Client: My target is a DarT domain-containing protein: MPDIEDQKLLYHLTSIKNIGPILADGLKPRAELKNFDDVADSEIIVNRRHLSLENFVPFHWFARNPFDGRVQADRPNDLFVLITVERTLAVSRNWKVIPYHPLSAGNIELMDYSKGFAAIDWDTMNRRDYHDPLCKSICMAECLSPITVSPDDFFNIFVYCDDSVSYVRRFDRQIKITKNERMFLP

The starting design is a 67-residue minibinder: MSEYVSEEEIRAFKKFKRLLREFLRRGGRDLLELHEILRRNGISDFFASFFIYFFIQYGNVKEFLSR

The two are predicted to dock like this:
Amino acid sequence: MPDIEDQKLLYHLTSIKNIGPILADGLKPRAELKNFDDVADSEIIVNRRHLSLENFVPFHWFARNPFDGRVQADRPNDLFVLITVERTLAVSRNWKVIPYHPLSAGNIELMDYSKGFAAIDWDTMNRRDYHDPLCKSICMAECLSPITVSPDDFFNIFVYCDDSVSYVRRFDRQIKITKNERMFLP
Amino acid sequence: MSEYVSEEEIRAFKKFKRLLREFLRRGGRDLLELHEILRRNGISDFFASFFIYFFIQYGNVKEFLSR
């Protein structure tokens, strides 16, 4: 069994509609995007979160993880892509690691890559039992960039179908695009 | 989607959206307060934390609540 620990990539699921802006300006932390619509969003996030996870770009350790599953289940009519980077990039830039999710408010410490990688319970993650809360939490472990991730750092973009290949290609002629429908929920 | 989202999570998420909608309607804006409300209404610490994180990452309140 190819254990998740031995994989080479980190994965970020996003709607295909976002790929144009991402290829133009990079994959940005949530907090750099302007929006919660017409509600006064600045008032919603009054508490200064020490981790402030919205200031990071999150990646997951494998495709079809339970966070990405929730995203796809919530938007069944949307097409998604997986933006990937090599784990060696995260090592060289000392991206942060959360070895399980969800985090308790106020008690969360982001780990340096090497310590965080070692702290992940890889055997439990490999079970992929999303009905076991502990296993689900471990499967939601993240690797976090503290800054915008440039498209120059992407390894490839996985897409669901040929139409998605054509769509992404309109924005960048050279980026590696790989069709693999098995990496998404049907 | 039962492999990824349990029946328990589906019910909890529906309750989350209802409580979030009411919270915002009453002028609530403090996410720590929202977490406490979710807990008092029978949503586990795991789901409360997860749903709030998911909401923050989604970004469009009207679209989020309409789905």

How does it sit?

Consultant: The structures and binding effects here are all computed, not measured, and may be mistaken. The binder's third helix lays Phe46, Phe50, Tyr53 and Phe54 across a target surface that includes Phe67, Arg70 and Met140. Binder Tyr4 rests by target Arg64 and Tyr130, while binder Leu24 and Arg29 meet target Ile44.

Client: Which way does affinity move with G59K?

Consultant: It is predicted to stay put. Binder Gly59, in a loop, makes a backbone hydrogen bond to target Arg30. Lysine loses this and only grazes target Arg30 and Asp37, forming no salt bridge. The starting design stays.

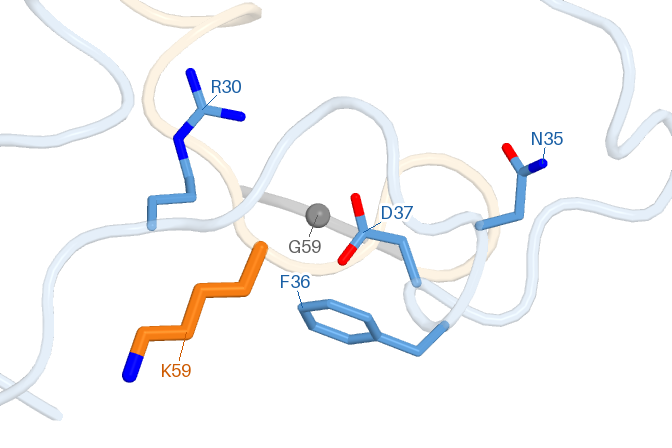
G59K near target Arg30 and Asp37, with the old side chain gray, the new one orange and target residues blue. In every panel, a dashed line is a polar contact in that particular model; the discussion ignores those that don't recur across predictions.

Client: True or false: G59N with K62V weakens binding.

Consultant: False; predicted binding is about the same. Binder Asn59 keeps the backbone bond to target Arg30, and Val62, in helix 4, reaches target Ala40 where lysine had no steady contact. Neither mutation is kept.

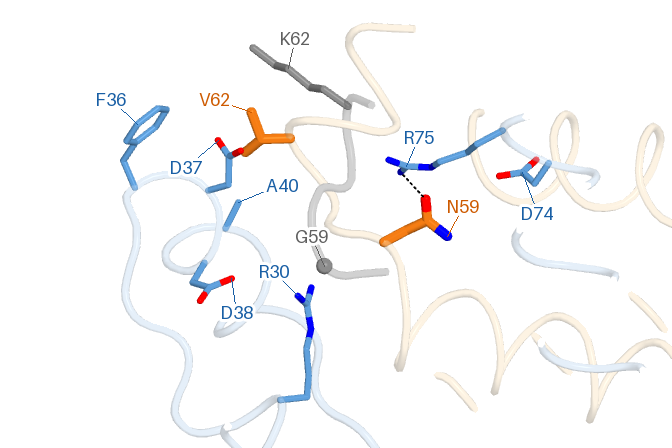
G59N and K62V near target Arg30 and Ala40.

Client: What would you expect from F13D, L24K, L31M and I56A?

Consultant: Weaker binding, probably. Originally, binder Phe13 lies against target Arg70 and binder Leu24 against target Ile44, while the other two make only glancing contact. The variant cannot be placed reliably, so its contacts are unknown. Charging two hydrophobic positions may be the cost, and the set is dropped.

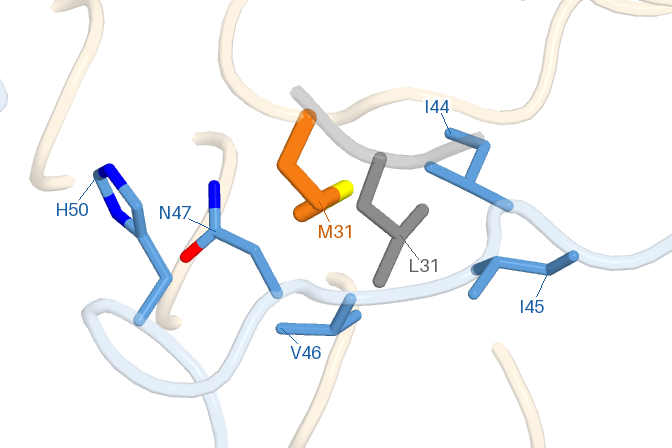
L31M near target Ile44 and Ile45.

Client: How does D30E affect the bound state?

Consultant: The modelled stability is essentially unaltered. The binder's loop residue Asp30 has no steady contact, and the longer glutamate merely brushes target Ile44, which offers its charge no partner. Aspartate stays.

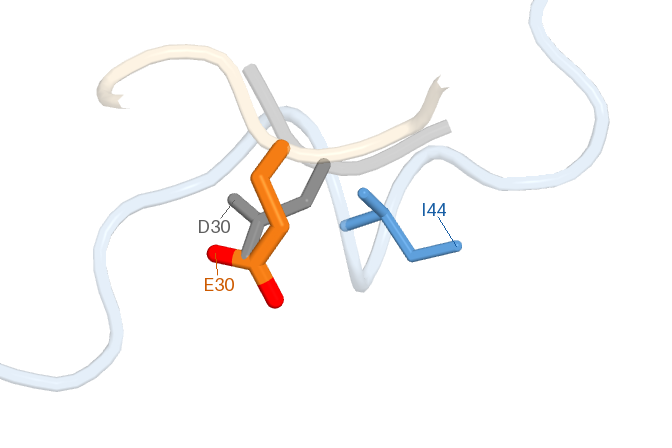
D30E beside target Ile44.

Client: In which direction do Y4W and N60R push binding?

Consultant: Upward, by prediction. Binder Tyr4 already packs and hydrogen-bonds at target Arg64. Tryptophan bonds to the backbone of target Arg64 and Asn65 and extends the packing to Met183 and Phe184. Binder position 60 loosens its contact with target Asp37. The larger ring plausibly explains the gain, though neither mutation is tested alone. Both enter the best design so far.

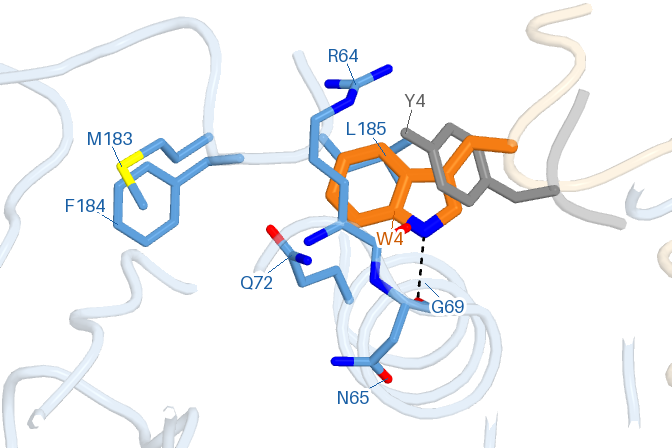
Y4W among target Arg64, Asn65, Met183 and Phe184.

Client: Is the variant with F46M and R60Y worse than that design?

Consultant: Yes, predicted binding is worse. Replacing binder Phe46 in helix 3 sheds contact with target Pro102 and Ser137, perhaps because a flexible chain covers this patch less well than a ring. Binder Tyr60 finds target Val39, but the pair is discarded.

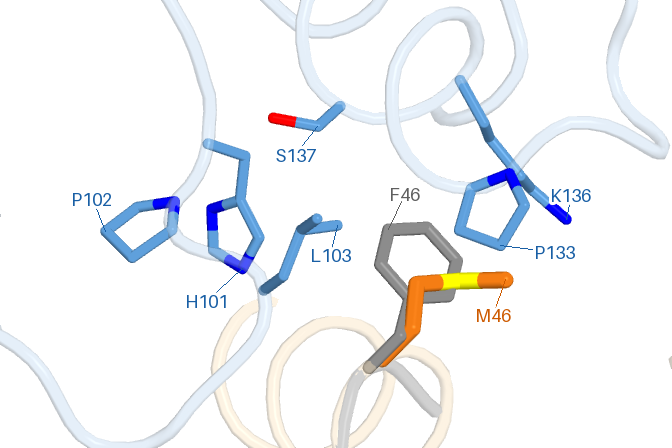
F46M near target Pro102, Pro133 and Ser137.

Client: Where does affinity go with I10N?

Consultant: Upward, in the prediction. Binder Ile10, in helix 1, has no steady contact, whereas asparagine hydrogen-bonds to target Arg70. Its amide oxygen is a natural acceptor for arginine, which probably explains the benefit. I10N is carried forward.

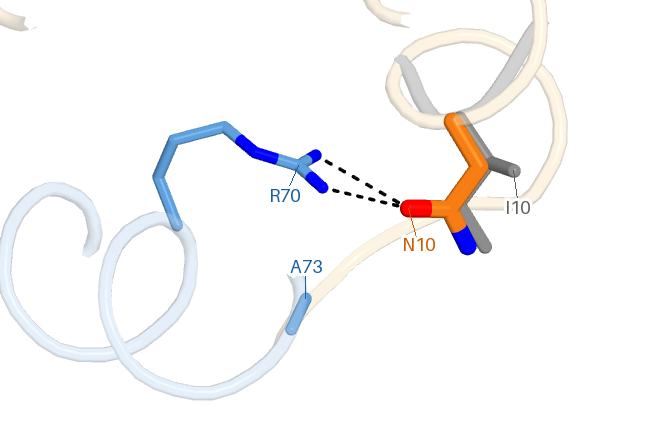
I10N near target Arg70 and Ala73.

Client: True or false: with V61L, the binder falls behind the best design so far.

Consultant: False; it is expected to bind about as well. This helix 4 position trades target Asp38 for Ile44. Leucine suits that hydrophobic neighbour, but brings no clear gain and is not adopted here.

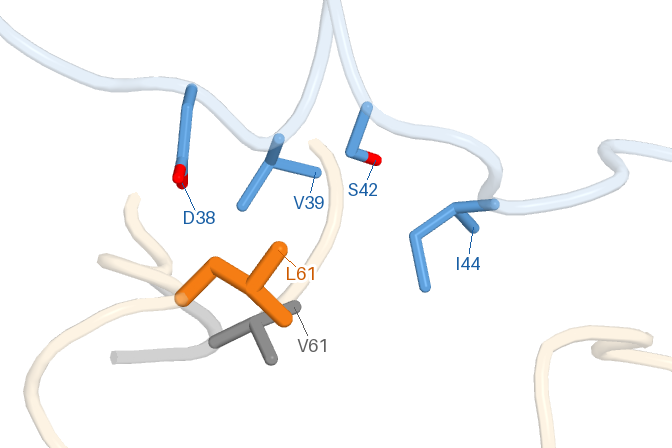
V61L near target Asp38 and Ile44.

Client: What should I expect from S49D, Q57R, V61L and K62D together?

Consultant: Expect stronger binding. In binder helix 3, Arg57 keeps glutamine's backbone bond to target Arg30, adds packing against target Leu53, Pro58 and Phe67, and forms a salt bridge with Glu142. Arginine's long stem and charged tip seem suited to this mixed site. Binder position 49 moves from target Pro102 to Leu103 and Ser104, bonding to the latter's backbone. Binder Leu61 again meets target Ile44, and binder Asp62 has no steady partner. Credit cannot be divided, and all four are kept.

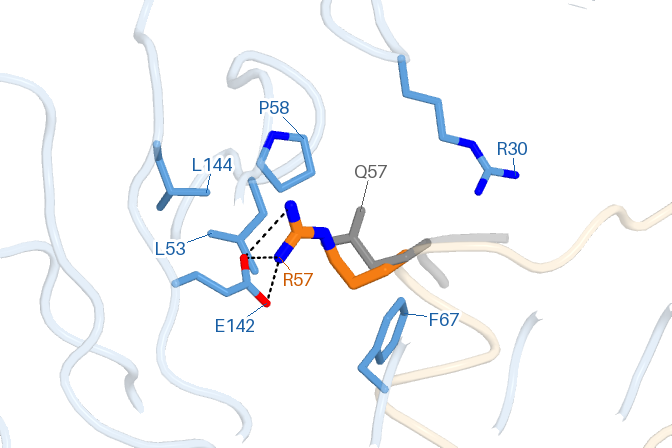
Q57R among target Leu53, Pro58, Phe67 and Glu142.

Client: How would you characterise the bound state with F13R, D49E, F54A and Y58D?

Consultant: Greatly destabilised, as modelled. Binder Phe54 spans target Phe67, Arg70, Val71 and Asp74; alanine reaches only Phe67. Binder Glu49 loses the bond to target Ser104. Binder Arg13 pairs with target Asp74 but crowds the similarly charged Arg70, while binder Asp58 pairs with target Arg75. The new salt bridges apparently cannot repay the losses, so nothing is kept.

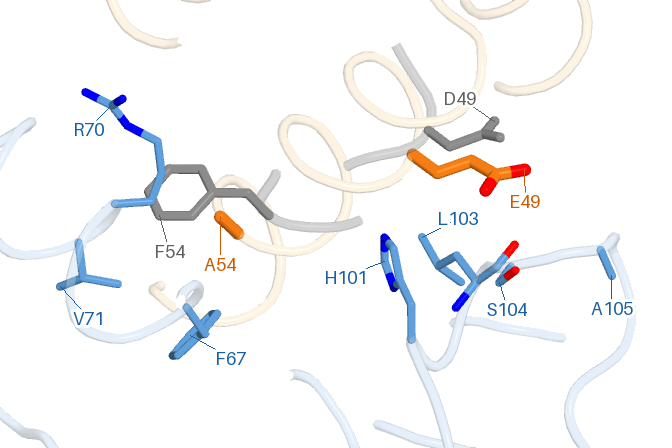
D49E and F54A near target Phe67, Arg70 and Ser104.

Client: Which way do W4S and F50Y push binding?

Consultant: Sharply downward, by prediction. Serine gives up all of binder Trp4's packing and hydrogen bonds. In helix 3, Tyr50 retains target Arg70, Lys136 and Met140 but loses Phe67, possibly because its hydroxyl fits poorly. Either change could contribute, and both are rejected.

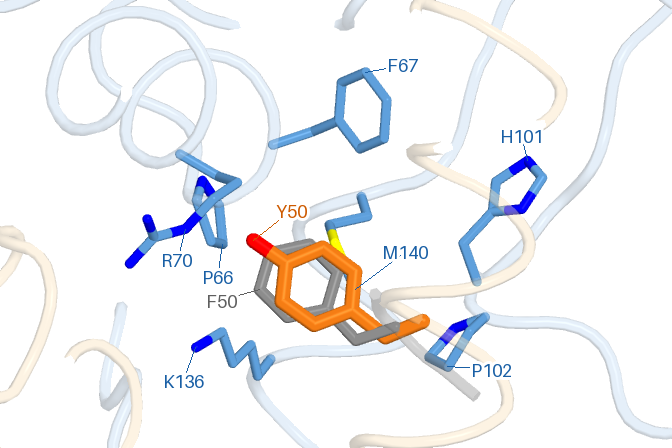
F50Y among target Phe67, Arg70, Lys136 and Met140.

Client: Is the K17E, F46S, F50E and R57K variant worse at binding?

Consultant: Yes, it is predicted to be far worse. Binder Lys17's salt bridge with target Asp74 becomes a meeting of negative charges. Binder Ser46 only skims target Pro133, and binder Glu50 pairs with target Lys136 but abandons Phe67 and Arg70. Binder Lys57 keeps the bridge to target Glu142 while losing Leu53. Repulsion and lost aromatic packing probably add up, and the set is dropped.

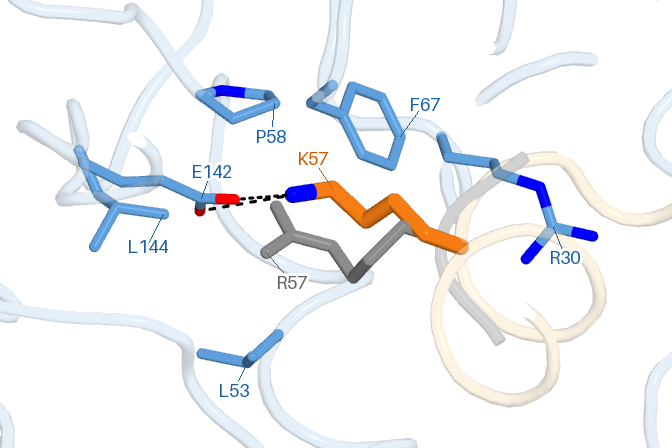
R57K near target Leu53, Pro58 and Glu142.

Client: Which direction does affinity take with L24I and R29S?

Consultant: Computed affinity goes down. Binder Leu24, in helix 1, and Arg29, in the following loop, both lean on target Ile44. Isoleucine, branched nearer the backbone, loses that contact, and the short serine hardly reaches. Uncovering this hydrophobic spot may be the penalty. Neither is retained.

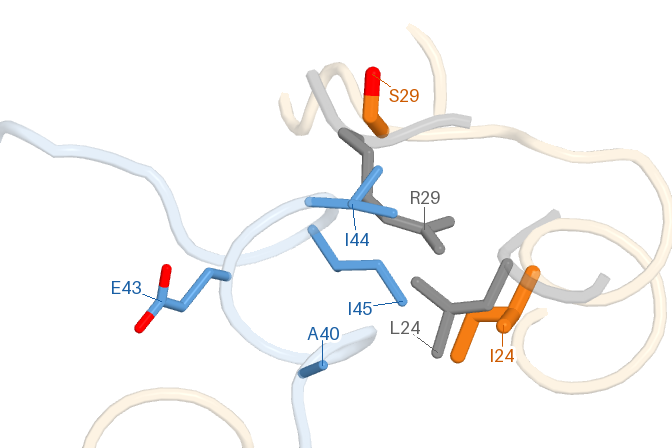
R29S and L24I near target Glu43 and Ile44.

Client: True or false: F13Y, R29I, Y53T and G59Y together weaken binding.

Consultant: True, according to the prediction. Binder Tyr53, in helix 3, touches target Phe67 and His101 and hydrogen-bonds to Glu142; threonine keeps only His101. Binder Tyr13 and Tyr59 gain hydrogen bonds to target Asp74, and binder Ile29 still meets target Ile44. The missing ring may outweigh those gains, and the variant is set aside.

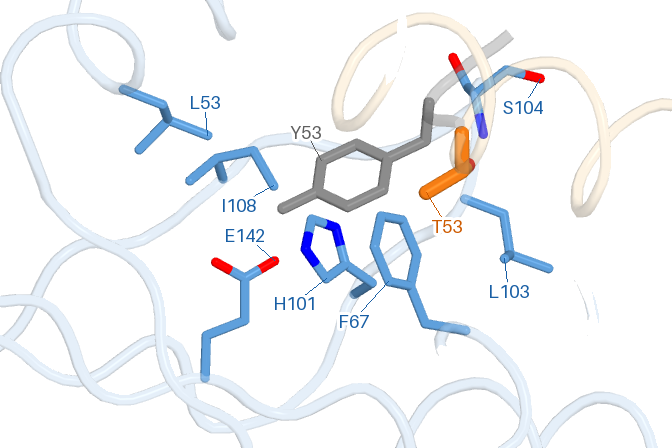
Y53T near target Phe67, His101 and Glu142.

Client: What would you expect with L24A and I52V?

Consultant: Expect weaker binding, so neither is kept. Binder Ala24 still touches target Ile44, though with less side chain to offer, and position 52 in helix 3 has no steady contact either way. Elsewhere, binder Leu31 loses target Ile44, and binder Arg57 loses target Arg30 and Phe67. The helices may shift, but the contacts leave the cause unclear.

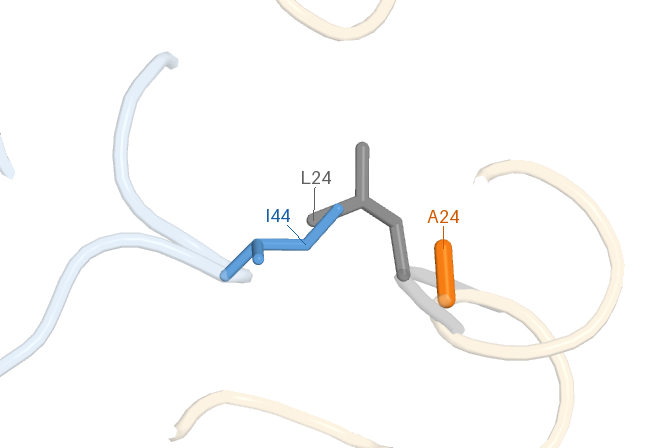
L24A beside target Ile44.

Client: Which design is best overall?

Consultant: The one carrying Y4W, I10N, S49D, Q57R, N60R, V61L and K62D. Its modelled interface is confident, and it is predicted to bind far better than the start: MSEWVSEEENRAFKKFKRLLREFLRRGGRDLLELHEILRRNGISDFFADFFIYFFIRYGRLDEFLSR

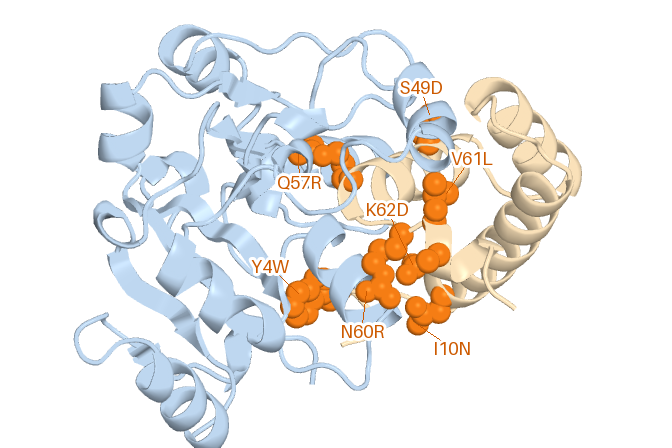
The final complex, with the target pale blue, the binder pale orange and side chains that differ from the start as orange spheres.

Client: What does this target want from a binder?

Consultant: The predictions favor an aromatic face on binder helix 3, with Phe46, Phe50, Tyr53 and Phe54 covering the region around target Phe67, Arg70 and Lys136. They also favor a large ring at binder position 4, and leucine at 24 against target Ile44.

Around that core, they favor well-matched polar groups: binder Asn10 for target Arg70, binder Lys17 for target Asp74, binder Asp49 for target Ser104, and binder Arg57 for target Glu142. Only Asn10's benefit is isolated; the rest is inferred from grouped mutations.

Avoid shrinking the aromatic anchors, trading their packing for salt bridges, or putting like charges together. Binder positions 30, 59 and 61 appear more tolerant, since the single mutations there leave predicted binding about the same.